A nanobody against a putative restriction endonuclease domain

An arginine on a helix of the target stood out at this site, a positive charge beside a largely nonpolar patch where helix meets strands. The target was a putative restriction endonuclease domain-containing protein from Bryobacterales, possibly a single domain of it, and the binder was a 124-residue nanobody. Every structure, gain, loss and tie described here was computed rather than measured.

Target sequence: MDASDPDQYLRGAPELVIEVKSPSNTRRQLQELAALCLANGALEFWIVDPDASNVSVVRAEGSAVVYASGSCIPLAPFRGGELAVDEIFG

Starting nanobody: QVQLVESGGGLVQAGGSLTLSCVASGRTSSILGMGWFRQAPGKEREFVAAIDWDLGFPNYADSVKGRFTISRDDAKNTVYLQMNSLKPEETAVYYCAAQRSTYDPRSVGLYDYWGQGTQVTVSS

Predicted starting complex, target first:
Amino acid sequence: MDASDPDQYLRGAPELVIEVKSPSNTRRQLQELAALCLANGALEFWIVDPDASNVSVVRAEGSAVVYASGSCIPLAPFRGGELAVDEIFG
Amino acid sequence: QVQLVESGGGLVQAGGSLTLSCVASGRTSSILGMGWFRQAPGKEREFVAAIDWDLGFPNYADSVKGRFTISRDDAKNTVYLQMNSLKPEETAVYYCAAQRSTYDPRSVGLYDYWGQGTQVTVSS
Repeated sequence: MDASDPDQYLRGAPELVIEVKSPSNTRRQLQELAALCLANGALEFWIVDPDASNVSVVRAEGSAVVYASGSCIPLAPFRGGELAVDEIFG
Repeated sequence: QVQLVESGGGLVQAGGSLTLSCVASGRTSSILGMGWFRQAPGKEREFVAAIDWDLGFPNYADSVKGRFTISRDDAKNTVYLQMNSLKPEETAVYYCAAQRSTYDPRSVGLYDYWGQGTQVTVSS
């Protein structure tokens, strides 16, 4: 992360936090991290699951929206446009 | 295909509690989330609560927040709706529903599978 951005995430700002799901993180740990990040200013918290080939997008006021293979993630809160899930997993 | 079977409906006095269950069977590995809708006579089907299948993030209609709790049992492919402090206006048929290709809990048109419904009657 950029040292001028104190949050140590992708751009050092709280707008978007991305975690890659692994065997070492539990459901509870991911739920708690999402709540923490969103309470501290993140707009979205993304959970990337390489085994299931999907992305869960968690927002402060709502539940997760899950985007699976063949769908696209809107980037409206950021720079607009969308990101195809299949481009993430390749 | 996926089959959804609700249970737990019935008659309860105002202020009482009920737990609804929904068991999913069939090709359940593709389910991304499940939820509950309700429909009173002469009204449109309305969202109550939903939960994503893997990580369990809940979503609730504003009218039920703090009184209803949605949860799931991974081992049984079952979603539960615990309904506390029930009001007479919550009398309705409650439907379980599931999404498989995308999960957006409040988008009724994205639910691919629906149960037959279970009646909940809240008497005053």

Numbering runs sequentially along each chain, without an antibody scheme. At the start, the nanobody's CDR2 lay across the helix and strands, CDR3 ran along target Ala64 to Val66, and framework Asp74 formed a salt bridge with that arginine, Arg27. All substitutions were in the nanobody, each mutant being made from and compared with the best design so far, the current lead.

Mutant 1 combined F57Y and Y103I. Phe57 in CDR2 had packed against target Gln31, Ala34, Ile47, Val58 and Ala64, while Tyr103 in CDR3 lay on target Ala64 and Val66, making a backbone-to-backbone hydrogen bond with the latter. The pair came out behind in the prediction. No reliable pose emerged, and either the added hydroxyl or the lost ring could have been responsible.

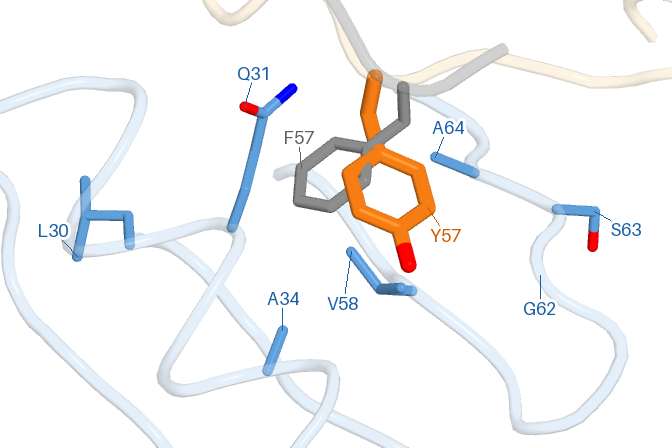
F57Y near target Gln31, Ala34, Val58 and Ala64, with the old side chain gray, the new one orange and target residues blue. Here and below, any dashes link polar atoms that lie close in one sampled model; the description keeps to bonds found in a majority of the models.

Mutant 2 carried P105S in CDR3, where the proline had only grazed target Ala64 and Val65. It underperformed badly in silico and could not be placed with confidence. Such light contact hardly explained the loss; perhaps the nonpolar ring helped seat the loop in a way that a small polar serine could not.

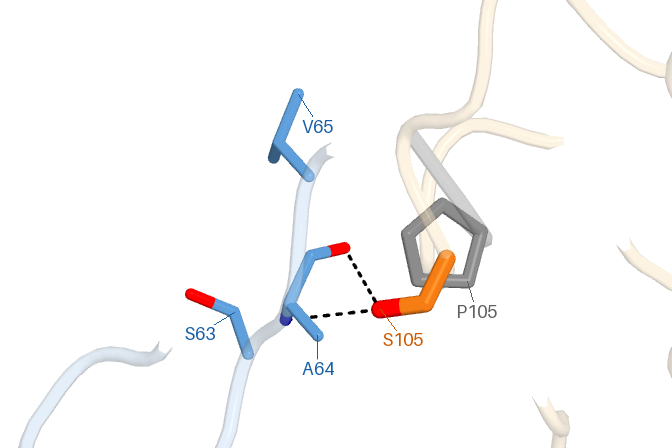
P105S beside target Ser63, Ala64 and Val65.

Mutant 3 paired L55P with G56R in CDR2. Leu55 had packed on target Arg27 and Ile47 and made a backbone hydrogen bond to Gln31, which Gly56 brushed. The prediction put this mutant far behind, with no dependable pose. Proline lacks a backbone NH, and arginine added bulk and positive charge near target Arg27, so either could have disrupted the loop.

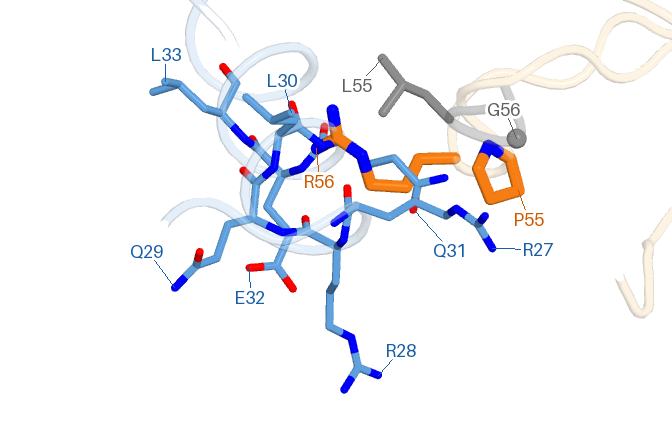
L55P and G56R laid onto the earlier design's pose, near target Arg27, Leu30 and Gln31.

Mutant 4 made the CDR3 substitution T102G, at a threonine in marginal contact with target Val66 and Ser71. It came out far ahead in the prediction and became the current lead. Gly102 itself only skimmed Val66, but nanobody Leu55 gained packing on target Leu30, while CDR1 Leu32 left Val66. Removing the side chain probably let the loops settle more comfortably.

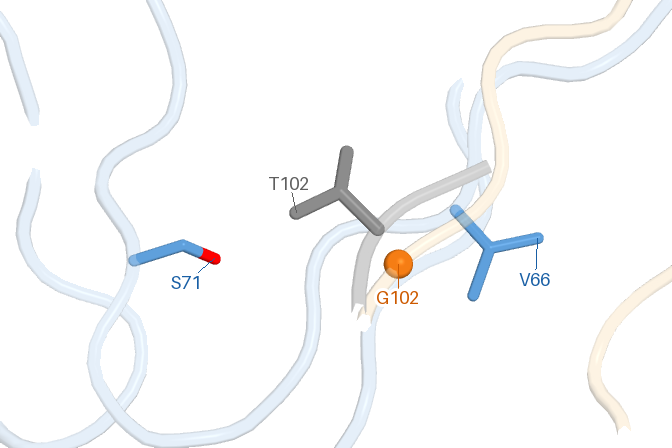
T102G with target Val66 and Ser71.

Mutant 5 introduced F57I. In the current lead, Phe57 bridged the target's helix (Gln31, Ala34) and strands (Ile47, Val58, Ser63, Ala64). In silico, the mutant underperformed by a wide margin. Isoleucine reached only Val58, Ser63 and Ala64; nanobody Leu55 also lost its packing on target Arg27, and Asn59 lost target Ser63. The shorter, branched side chain apparently could not span the patch.

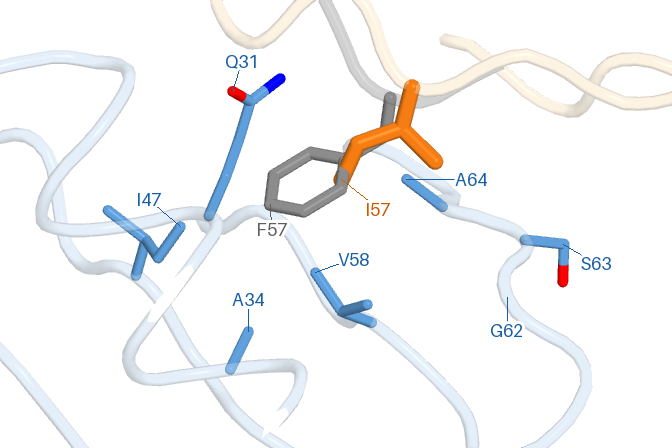
F57I among target Gln31, Ala34, Ile47, Val58 and Ala64.

Mutant 6, Y103F, removed the hydroxyl from the tyrosine lying on target Ala64 and Val66. The prediction was essentially level, and the current lead stayed. Phenylalanine kept the packing and backbone bond with Val66 but not the Ala64 contact, and nanobody Pro105 settled on target Val65. The hydroxyl seemed dispensable.

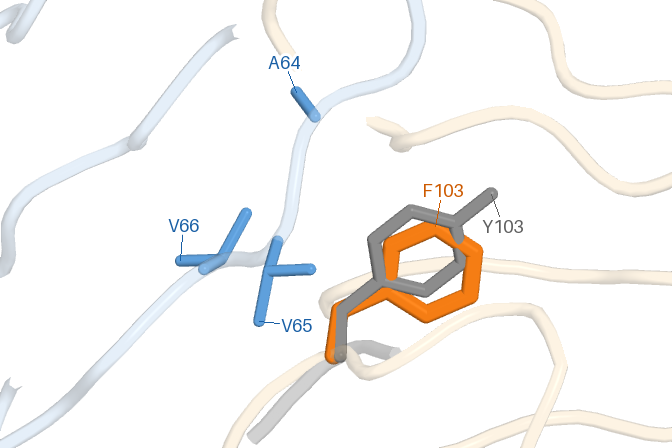
Y103F against target Ala64, Val65 and Val66.

Mutant 7 joined F57Y, at the ring between the target's helix and strands, with S101V, at a CDR3 serine that grazed target Ala68. It finished far behind in the prediction. Val101 remained peripheral, while Tyr57 gained target Gly62 but lost Ala34, Ile47 and Ser63, and nanobody Asn59 also let go of Ser63. A hydroxyl may have suited this nonpolar patch poorly, although F57Y was never tested alone.

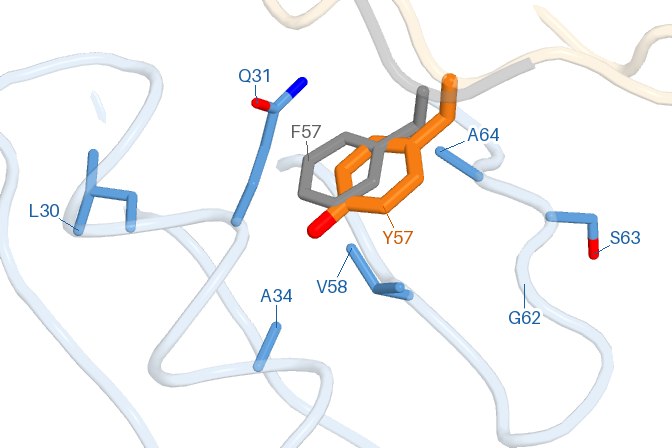
F57Y with target Gln31, Ala34, Val58, Gly62 and Ala64.

Mutant 8 carried D52T in CDR2, where the aspartate had scarcely reached target Ala64 and Val66. It underperformed the current lead in silico. Threonine packed on Val66, and nanobody Asn59 gained a hydrogen bond to the target's Ala64 backbone. However, Leu55 lost its packing on target Arg27 and Leu30, and Phe57 lost target Ser63, suggesting that in this background the local gain displaced the rest of CDR2.

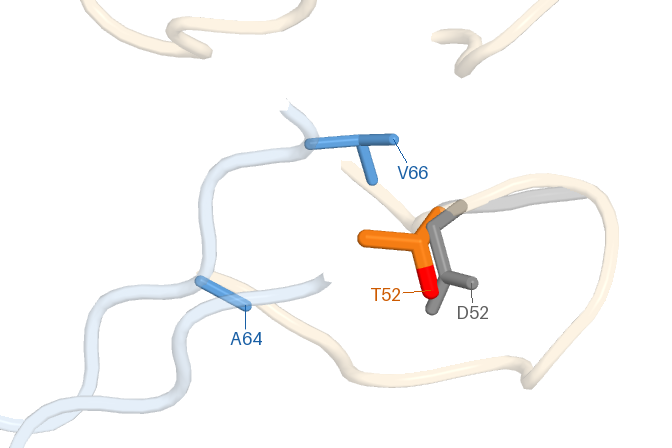
D52T next to target Ala64 and Val66.

Mutant 9, G102F, put a large ring where glycine had skimmed target Val66. The result fell far behind in the prediction. Phe102 packed on target Val65 and Val66 and bonded to the Val66 backbone, and nanobody Asn59 bonded to the target's Ala64 backbone. Yet Leu55 left target Leu30, Phe57 left Ser63, and Asn59 lost its Ser63 hydrogen bond. Bulk here seemed to buy CDR3 contact at CDR2's expense.

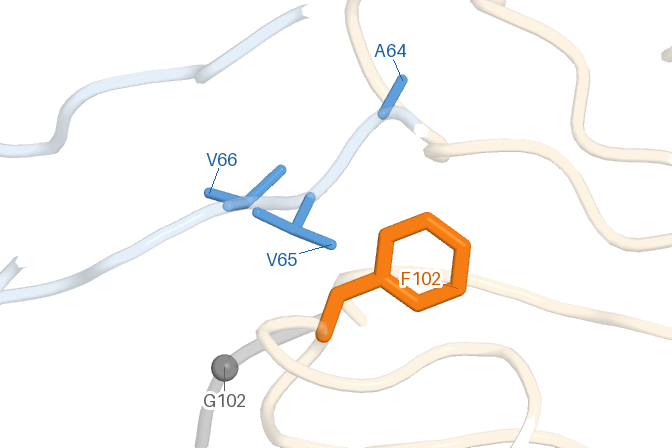
G102F alongside target Ala64, Val65 and Val66.

Mutant 10 introduced D54S in CDR2. Asp54 had formed a salt bridge with target Lys21 and a backbone hydrogen bond to Arg27, while sitting near the like-charged target Asp49. The mutant came out behind in the prediction. Serine only brushed target Arg27 and Ser56, and nanobody Phe57 lost target Ile47. The forfeited interactions probably outweighed any relief from repulsion.

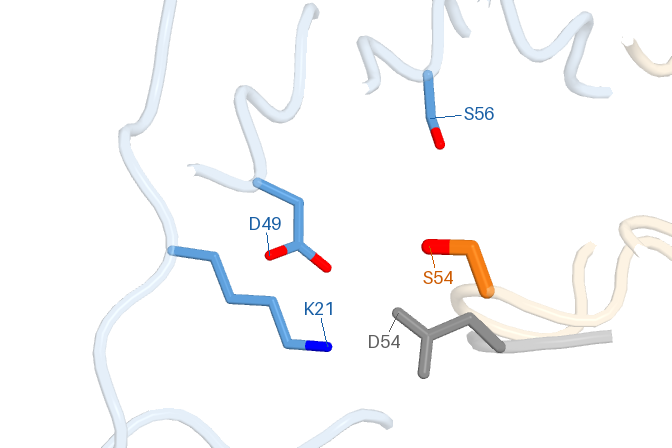
D54S near target Lys21, Asp49 and Ser56.

Mutant 11 made N59R, replacing a CDR2 asparagine that packed on and hydrogen-bonded to target Ser63. It underperformed severely in silico, and its pose was uncertain. Although target Glu61 was nearby, arginine may have been too long for a close polar contact at this strand.

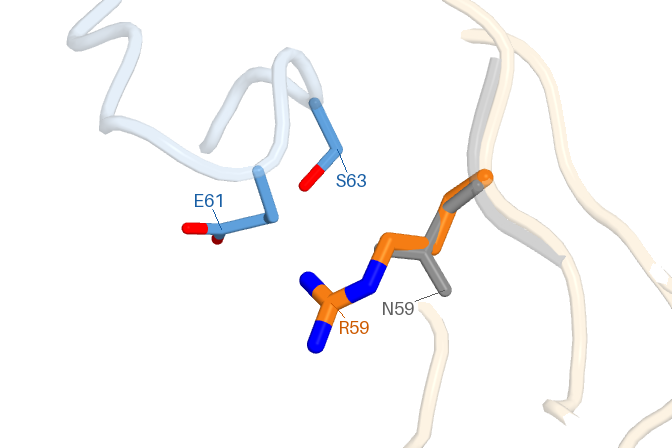
N59R laid onto the earlier design's pose, with target Glu61 and Ser63.

Mutant 12, G102E, added an acidic side chain to the glycine beside target Val66. The prediction left it behind the current lead. Glutamate made only glancing contact with target Val66 and Ser71, much as threonine had. With threonine, phenylalanine and glutamate all trailing glycine, the position appeared to need either free space or backbone flexibility.

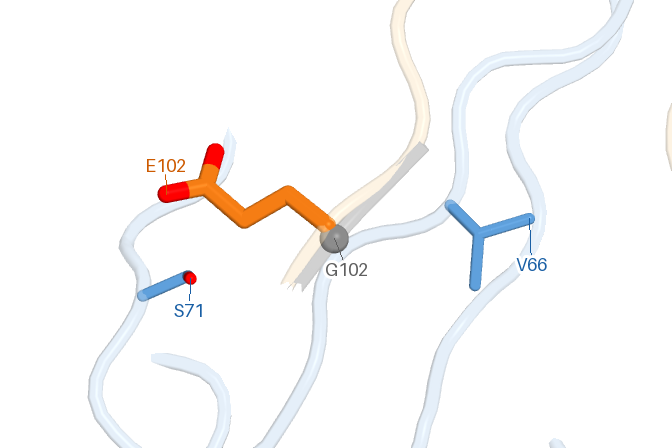
G102E with target Val66 and Ser71.

Mutant 13 carried Y103M, at the tyrosine that covered target Ala64 and Val66 and bonded to the Val66 backbone. It came out far behind in the prediction, without a trustworthy pose. Since phenylalanine had been tolerated, a flat aromatic ring probably supported this contact better than a flexible nonpolar chain.

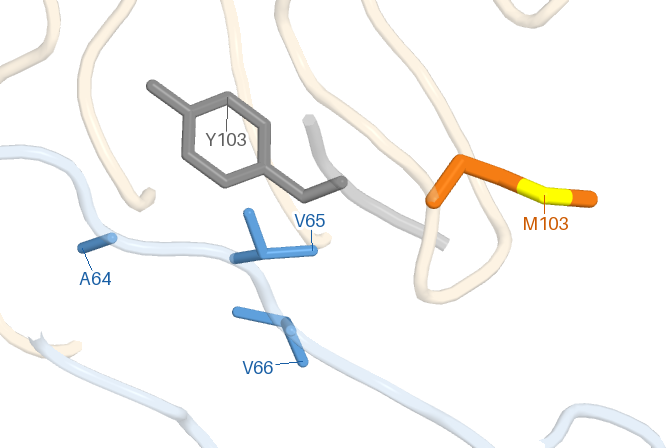
Y103M beside target Ala64, Val65 and Val66.

Mutant 14 combined D54Y and Y103I, replacing the salt-bridge partner of target Lys21 and the ring on target Val66. In silico it underperformed heavily, and no convincing complex was found. Losing either the charge or the ring had been unfavorable earlier, so both may have contributed.

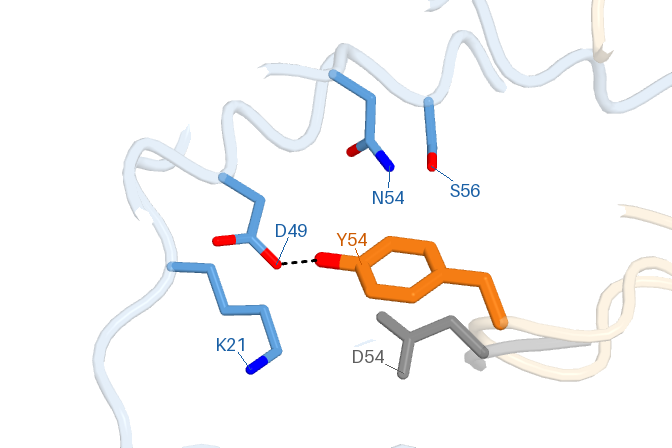
D54Y among target Lys21, Asp49, Asn54 and Ser56.

Mutant 15 paired M34V with Y103F. Met34 in CDR1 had no consistent target contact, and Tyr103 lay on target Ala64 and Val66. The pair outperformed the current lead in silico and replaced it. Phe103 kept the Val66 packing and backbone bond, nanobody Pro105 packed on target Val65, and Leu55 lost target Leu30. Because Y103F alone had been neutral, the gain presumably came from M34V or the combination. Val34 stayed off the target, so contacts did not explain it; altered packing within the nanobody was one possibility.

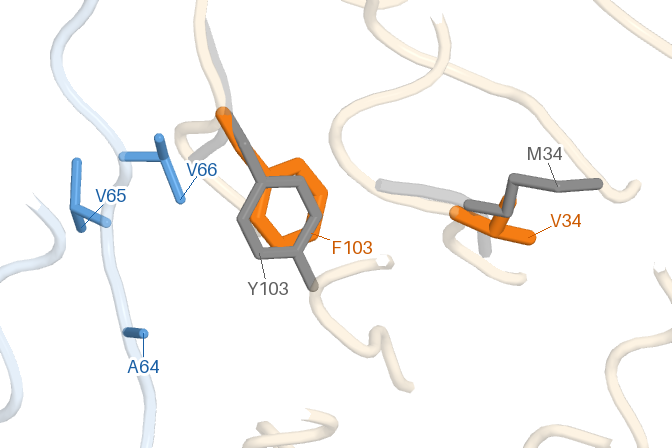
Y103F and M34V, with target Ala64, Val65 and Val66.

Mutant 16 applied D52T to this new background, in which Asp52 still only grazed target Ala64 and Val66. It came out ahead in the prediction and became the current lead. Threonine packed on both, nanobody Leu55 regained target Leu30, and Asn59 packed on target Ala64 and bonded to its backbone. Unlike in mutant 8, the rest of CDR2 held, suggesting that Val34, Phe103 or both let threonine fit this nonpolar surface.

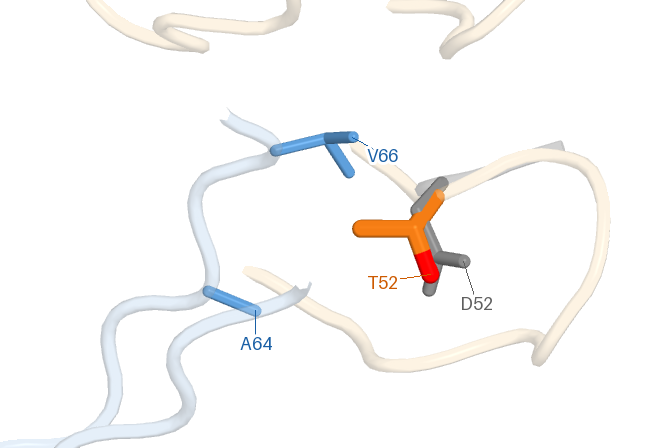
D52T facing target Ala64 and Val66.

Mutant 17, T52V, exchanged a hydroxyl for a methyl in the residue packed on target Ala64 and Val66. The two designs were about even in silico, and threonine was retained. Valine kept the same partners, though nanobody Leu55 lost target Leu30. The small branched shape seemed to matter more than the hydroxyl.

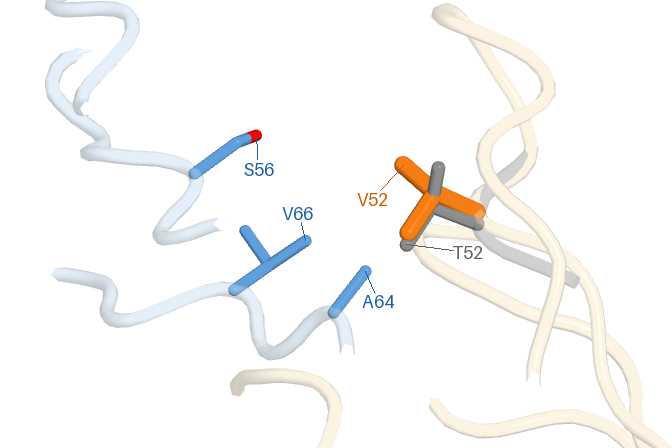
T52V near target Ser56, Ala64 and Val66.

Mutant 18 combined D54E and P105F. Asp54 had paired with target Lys21, close to Asp49, and Pro105 had rested on target Val65. The prediction showed no real difference, so neither was kept. Glu54 lost the salt bridge and the close approach to Asp49 but made a backbone bond to target Arg27, while Phe105 stayed on Val65. Nanobody Gly102 bonded to the target's Val66 backbone, Leu32 packed on Val66, and Phe103 moved its packing to target Tyr67. Gains and losses may have cancelled.

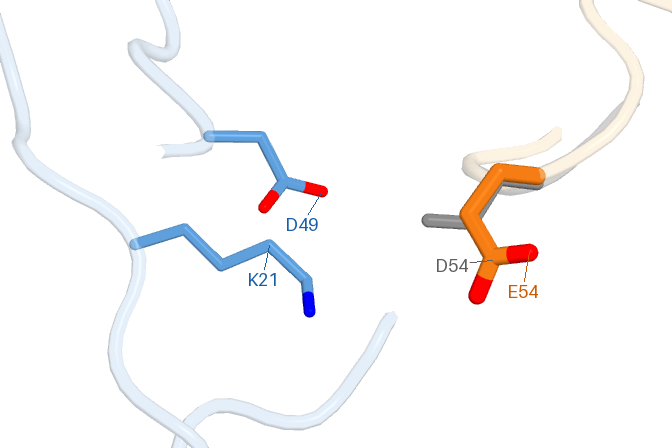
D54E with target Lys21 and Asp49.

Mutant 19 introduced P105W at the proline resting on target Val65. It underperformed in silico. Tryptophan packed on target Ser63 instead, nanobody Asp104 took up Val65, and Asn59 lost its packing on target Ala64. The larger ring was probably too big for the spot that proline and phenylalanine had occupied.

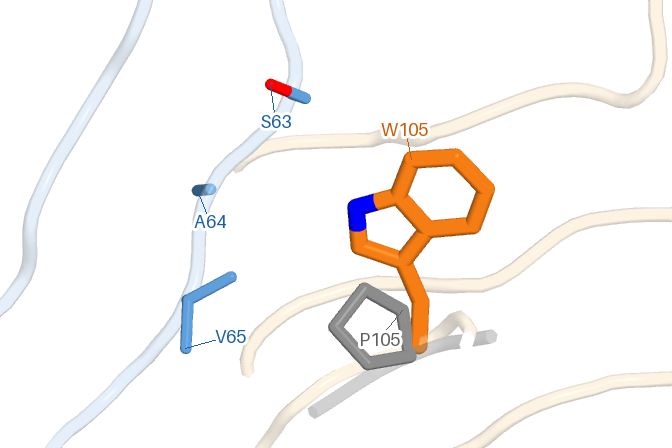
P105W beside target Ser63, Ala64 and Val65.

The best design overall was mutant 16, carrying M34V, D52T, T102G and Y103F. It came out far ahead of the start in the prediction, with a confidently modelled interface.

Final nanobody: QVQLVESGGGLVQAGGSLTLSCVASGRTSSILGVGWFRQAPGKEREFVAAITWDLGFPNYADSVKGRFTISRDDAKNTVYLQMNSLKPEETAVYYCAAQRSGFDPRSVGLYDYWGQGTQVTVSS

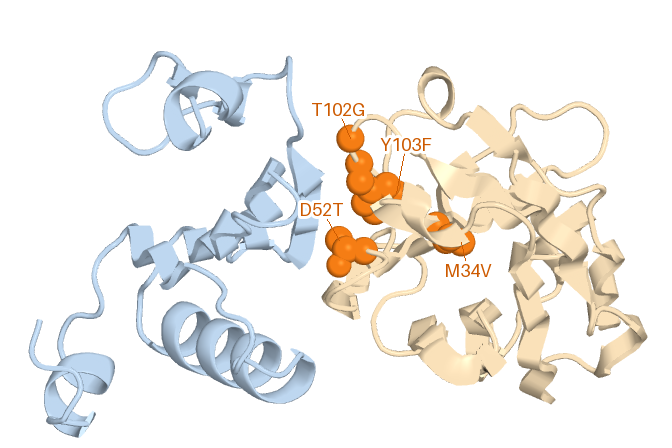
The final complex, with the target pale blue, the nanobody pale orange and side chains that differ from the start as orange spheres.

The predictions favored a binder whose CDR2 spanned the target's helix and strands: Phe57 across Gln31, Ala34, Ile47, Val58 and Ala64, Leu55 on Leu30 and Ile47, and a compact polar Asn59 at Ser63 and Ala64. Threonine or valine at nanobody position 52 suited target Ala64 and Val66, but only once Val34 and Phe103 were present. Acidic residues met the target's positive charges, Asp54 at Lys21 and Asp74 at Arg27, though the latter was never varied. In CDR3, the predictions favored glycine at 102, an aromatic residue at 103 with its backbone bonded to target Val66, and proline, or possibly phenylalanine, at 105 on target Val65.

They disfavored a side chain at 102, loss of the ring at 57 or 103, loss of the acid at 54, arginine at 59, and serine or tryptophan at 105. Tyrosine at 57 and the L55P and G56R pair also fared poorly, though only combinations were tested. Added local contact tended not to pay when it loosened CDR2's modelled hold on the helix.